Designing a minibinder for the benzoate 1,2-dioxygenase beta subunit

How does a small protein cover a surface that is greasy in one place and charged in the next? Our site, on the beta subunit of bacterial benzoate 1,2-dioxygenase, mixes methionine, isoleucine and alanine with several arginines and exposed backbone. A partner must displace water from the nonpolar groups without leaving the polar ones unsatisfied.

Here is the target: MTTTEPATGLDLRTVEQFLYREARYADEHRYEDWEALWTPDALYWVPANDDDADRMTQMSIIHDNRNRIATRIRQYRTGRRHSQVPASRLRRVVSNVEILGTVPGTGDTEVGANFVLVESRERGTQLWAGRYTYRLRVVDGELAMSYKKVALVDNARAIATLAFLV

And here is the starting binder, 69 residues long: HKVVINIYRGIDDDGEIYFRAIVYIYSDDDPDKPEYEQEFYFYPNGDDEDEVLKRFIEQLIEYINRVLQ

This is the structural model for those sequences.
Amino acid sequence: MTTTEPATGLDLRTVEQFLYREARYADEHRYEDWEALWTPDALYWVPANDDDADRMTQMSIIHDNRNRIATRIRQYRTGRRHSQVPASRLRRVVSNVEILGTVPGTGDTEVGANFVLVESRERGTQLWAGRYTYRLRVVDGELAMSYKKVALVDNARAIATLAFLV
Amino acid sequence: HKVVINIYRGIDDDGEIYFRAIVYIYSDDDPDKPEYEQEFYFYPNGDDEDEVLKRFIEQLIEYINRVLQ
């Protein structure tokens, strides 16, 4: 243990607890709780292709600002698409949490993590895995996220139907 | 297989133009329920919309071919 505070002022345990809470809300389809974690300047991003791809030159599976997140959550709650009914049973593990630094301009804490997720449906069980990048901010004494990127290990191939909060 | 691609042009609440696509793939065994359903997004970010749309369609087709393999 060093005597130096992290550059961001947030300790790892506090960051981990936020990531675990975000994951639990997503796994349990706690849509309103999950939506409430976002700041107004949100970006929720799941690239369709390689991690290296410039976000601006490649298509995405998810590319949501705050208003599109609200729309996505409304769609999930209504269950209007075939792929959303019945809802997948999910459980994920988030690990290898690293505080990566401070984002210039906003001062947000950038955090990396790995995840493994089990999705169970009527037709079987599928594993999902990848890397999360978050940017976190303290708002009124509570952590919120301004950014979540999900880089799936299979994004260099065709990604299966994604019908849940990943 | 039957493939249906619905492509939309929108303007988000921040005034940014974007393209959205929903891809459905139906097997011959069940024409009423897609075996694959996926949304894709592409933002021009100031680039020429016609060129970005062309690029989006090219990327969609390439991706669908990978799904069908």

Every structure and binding effect that follows comes from computation, not from measurement.

The binder lays its third strand along the site, with its Y41 pairing backbone to backbone with target S60. Its F40, F42 and several helix residues surround target M59, while its E39 forms salt bridges with target R72 and R81. Each variant is built from, and compared with, the best design so far, which we call the reference.

1. Y36R+L60V+V67Y is predicted to diminish binding. Binder R36 keeps the tyrosine's hydrogen bond to the backbone of target I159, but rests on A158 and I159 instead of A160. The binder's shorter V60 only grazes target M59, and its Y67 hardly reaches target R157. Looser packing may be the cost, though we cannot separate the three replacements.

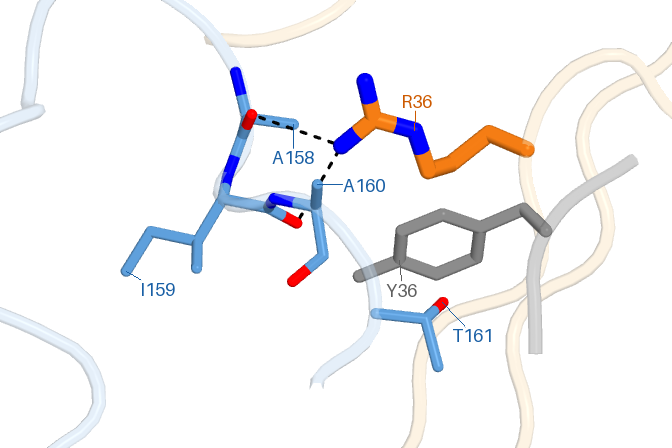
Y36R near target A158, I159 and A160, with the old side chain in gray, the new one in orange and target residues in blue. Throughout, dashed lines are the polar contacts of just the one model drawn; the discussion ignores those that don't recur across predictions.

2. R20W+F40S+Q59N is strongly disfavored by the calculation. The variant cannot be placed reliably on the target, so we have only the old contacts to consult. Binder F40 covers target A48, M59 and I61, and binder Q59 hydrogen-bonds to the backbone of target T57 and M59. Disturbing these plausibly outweighs any relief from removing binder R20's charge beside target R68 and R81.

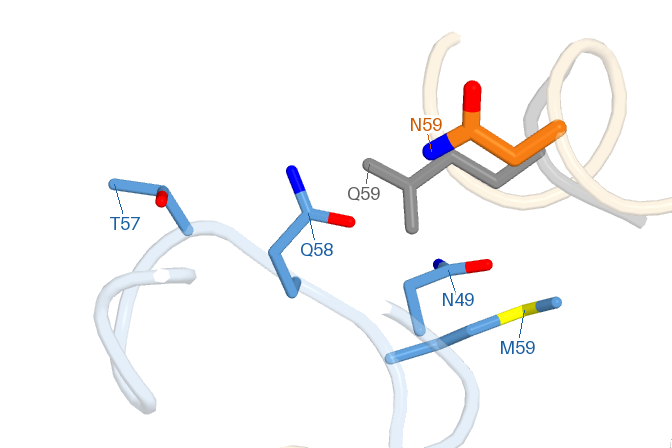
Q59N, with the variant laid onto the earlier design's pose, near target T57, Q58 and M59.

3. Q38M+F40I+R55S is expected to be a much weaker binder. Binder M38 loses glutamine's contact with target I61 and its hydrogen bond to the L162 backbone. Binder I40 keeps only target M59 of the ring's three partners, and binder S55 gives up a faint contact with target T57. Hydrophobicity alone seems a poor substitute for fit.

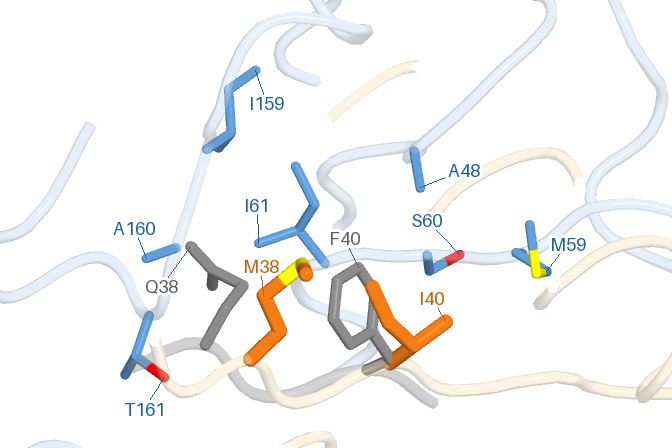
F40I and Q38M among target A48, M59, I61, I159 and T161.

4. Y36N+Q38V+F40A is inferior by the score. All three side chains shrink: binder N36 just brushes target A160, binder V38 shifts to target I159 with no hydrogen bond, and binder A40 scarcely meets target M59 and S60. Together they probably leave the interface underfilled.

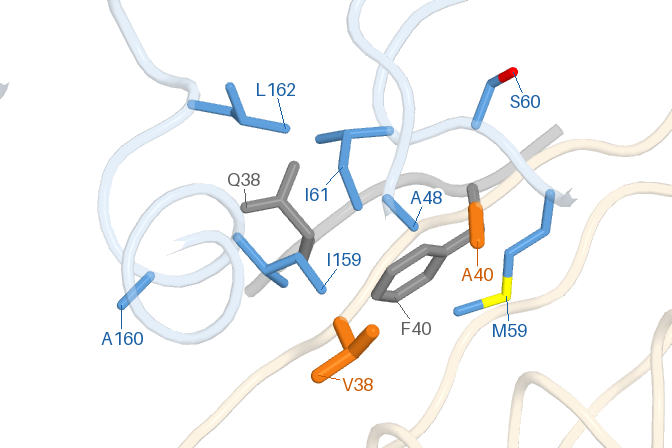
F40A and Q38V with target A48, M59, I61, I159 and L162.

5. K33H leaves predicted binding about the same. This binder loop lysine only skims target H82, and histidine finds no lasting partner, so there is apparently little to lose. We keep the starting design as the reference.

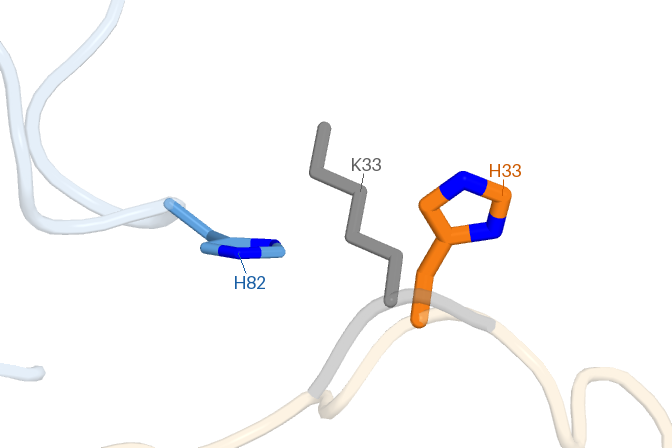
K33H beside target H82.

6. D13H+F40Y+F56L is predicted to diminish binding sharply. Binder H13 loses aspartate's hydrogen bond to target N67, and binder L56 falls away from target M59. Binder Y40 holds target M59 but no longer A48 or I61, perhaps because a hydroxyl sits poorly in that nonpolar patch. Any of these losses could contribute.

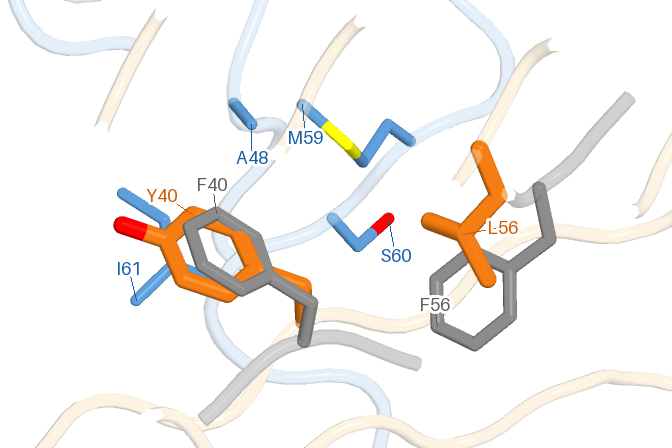
F40Y and F56L around target A48, M59, S60 and I61.

7. K33T+Q38W+V67L is disfavored by the calculation. Binder T33 makes no stable contact, while binder L67 settles against target A158. The binder's bulky W38 leaves target I61 and L162 for I159, and its neighbors Y36 and E37 lose packing on target A160 and R81. The new contacts do not seem to repay that rearrangement.

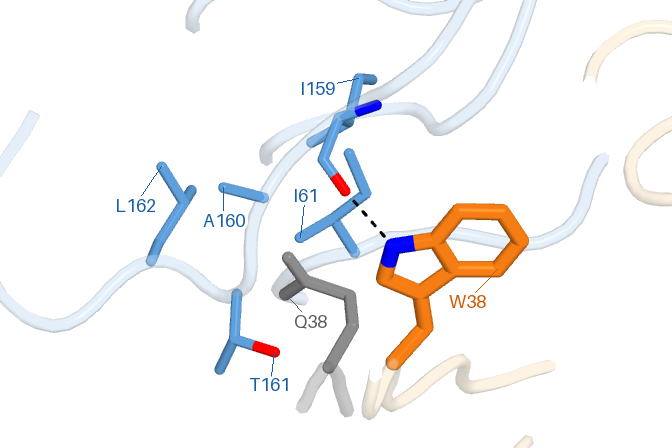
Q38W with target I61, I159, A160 and L162.

8. F56V is expected to give a weaker binder. From the binder's helix, phenylalanine reaches target M59, whereas valine does not. With just one replacement we can assign the loss to this position, where the large ring probably helps enclose the methionine.

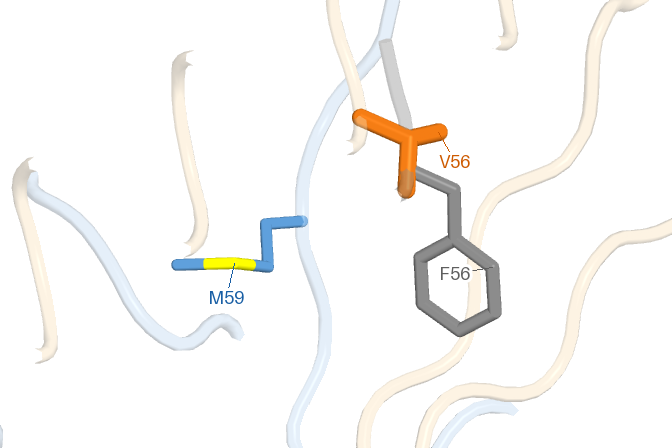
F56V beside target M59.

9. Y41F is predicted to boost binding. The backbone pairing with target S60 survives, but the ring now lies against target R68 instead of hydrogen-bonding to it, and binder Y18 joins it there. Arginine's flat charged group and aliphatic stem both suit aromatic rings, so this packing may be worth more than the hydroxyl. The variant becomes our reference.

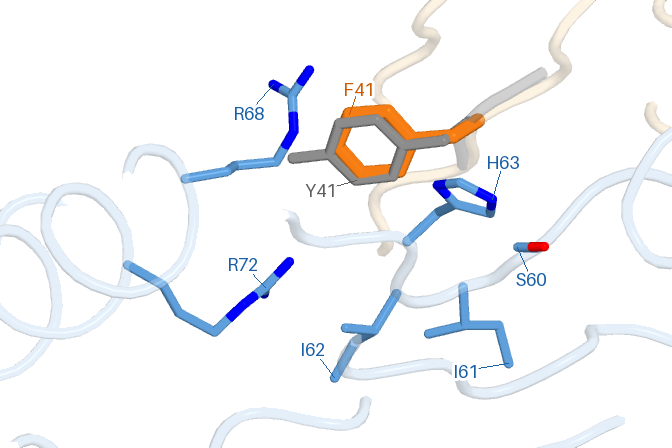
Y41F with target S60, H63, R68 and R72.

10. N45P is inferior to the new reference by the score. Proline still touches target M56, as asparagine does, but binder Y18 and F41 come off target R68, and binder E39 loses its salt bridge to target R72. Proline restricts the backbone, so a stiffer loop may shift contacts farther away.

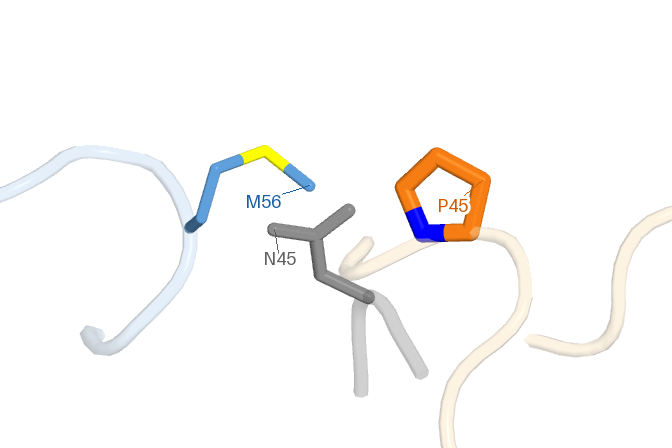
N45P beside target M56.

11. E35I+Y36H+N45E is heavily disfavored by the calculation. Locally little changes: binder I35 stays marginal near target R123, binder H36 keeps target A160 while trading T161 for I159, and binder E45 still meets target M56. Elsewhere, the ring packing on target R68 and the salt bridge to R72 disappear. The contacts do not fully explain so large a drop.

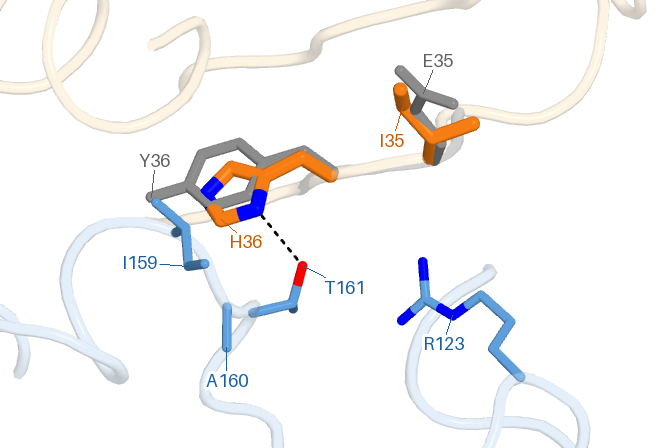
Y36H and E35I near target R123, I159, A160 and T161.

12. E37S+F40Y+Y43Q is predicted to diminish binding. Binder S37 retains the backbone hydrogen bond to target T161 but releases R81 and H82. Binder Y40 again misses target A48, and binder Q43 lacks the ring's packing on target M56 and H63. Each replacement sheds contacts, so none can be singled out.

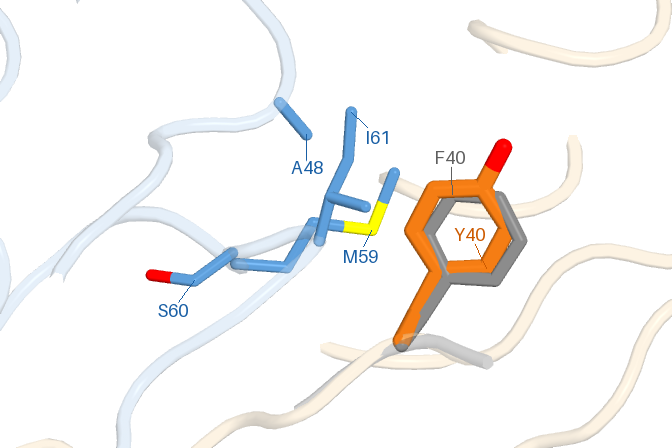
F40Y among target A48, M59, S60 and I61.

13. D13S+Y18F+Y24R is superior by the score. Binder S13 keeps a hydrogen bond to target N65 and still leans on N67, though it no longer bonds to it. Binder F18 preserves the packing on target R68, and binder position 24 has no persistent partner before or after. These contacts offer no clear reason for the gain, and all three replacements pass into the reference together.

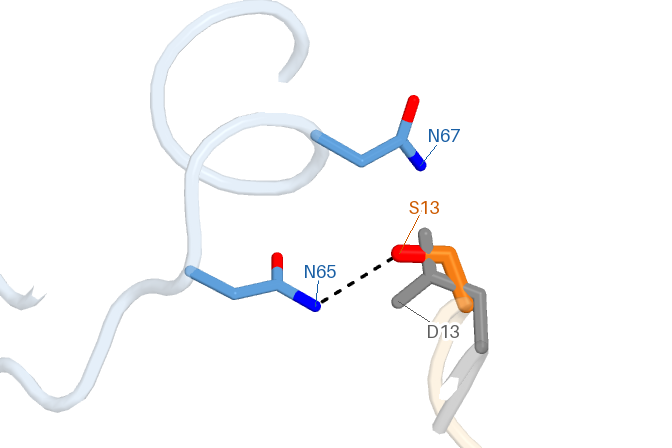
D13S beside target N65 and N67.

14. N45P, made on this updated reference, is expected to give a weaker binder. Here proline only glances off target M56, and binder D14 loses its hydrogen bond to target N65. The details differ from variant 10, but both results suggest that this loop accommodates proline badly.

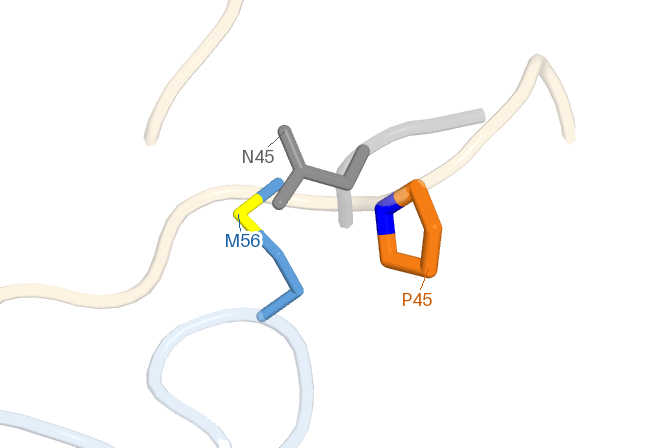
N45P next to target M56.

15. D32E is essentially neutral in the calculation. Neither acid engages the target from this binder loop, and the charge is conserved. The reference stays as it is.

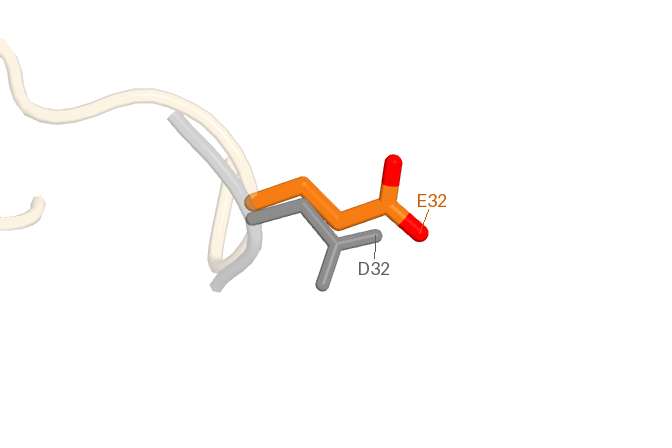
D32E, with no target residue near enough to draw.

16. K33N+Y36L+N45P is far inferior by the score. Binder N33 remains off the interface, and binder P45 still contacts target M56. Binder L36 leaves target A160 for fleeting contacts with R157 and I159, while binder F18 and Q38 lose their packing on target R68 and I61. Losing the tyrosine may compound the cost of proline.

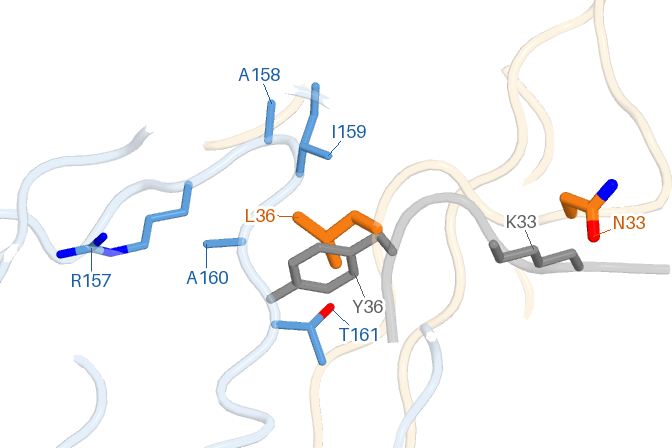
Y36L and K33N near target R157, I159 and A160.

17. Y36L+E37D+N45P is disfavored by the calculation. This time binder L36 sits against target I159, A160 and T161, and binder D37 hydrogen-bonds to target S83 and T161. However, binder P45 hardly reaches target M56, and contacts with target N65, N67 and R68 are lost elsewhere. Proline could account for the decline, which leaves the other two replacements unresolved.

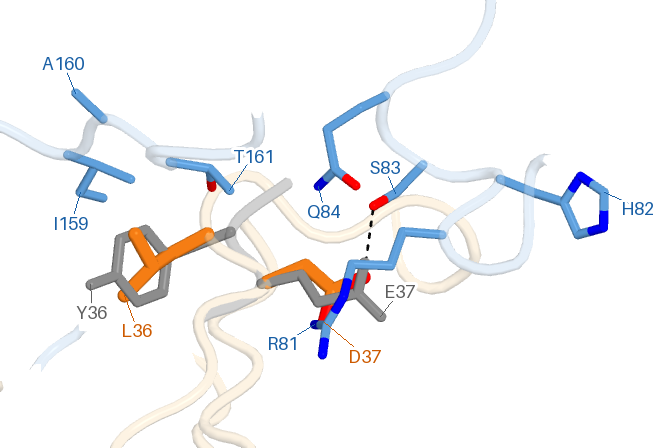
E37D and Y36L with target R81, S83, I159, A160 and T161.

The best design overall is variant 13, which carries D13S+Y18F+Y24R+Y41F. Its interface is modelled with confidence, and it is expected to be a much stronger binder than the starting design.

Its sequence is: HKVVINIYRGIDSDGEIFFRAIVRIYSDDDPDKPEYEQEFFFYPNGDDEDEVLKRFIEQLIEYINRVLQ

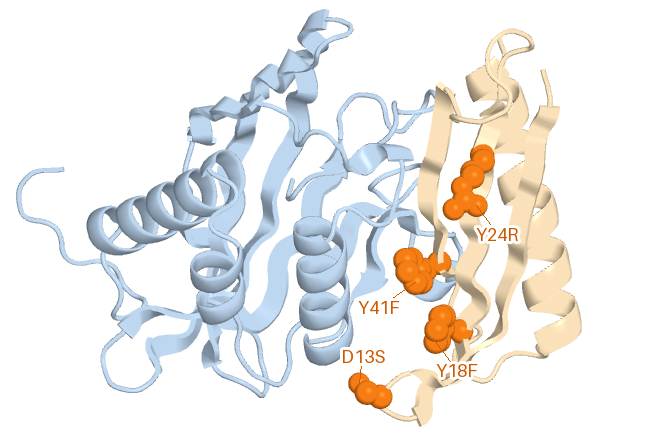
The whole final complex, with the target in pale blue, the binder in pale orange and the side chains that differ from the start as orange spheres.

So what does this target want? The predictions favor a nonpolar enclosure for target M59, built from binder F40, F42, F56, L60 and Y63. The evidence is most direct for the large ring at binder position 56. At binder position 40, only phenylalanine among the residues tried spans target A48, M59 and I61, although every alternative comes with other replacements.

Around that core, the favored design sets binder F41 and F18 against target R68, and keeps the acid E39 opposite target R72 and R81. It preserves strand pairing with target S60, uses binder Q38 and Q59 to hydrogen-bond to target backbone, and rests binder Y36 on target A160. Small polar residues at binder positions 13 and 14 serve target N65, while positions 32 and 33 tolerate the single replacements tried.

The predictions argue against proline at binder position 45, against shrinking the side chains around target M59 and, less directly, against trading the binder's hydrogen-bonding Q38 for a hydrophobic residue.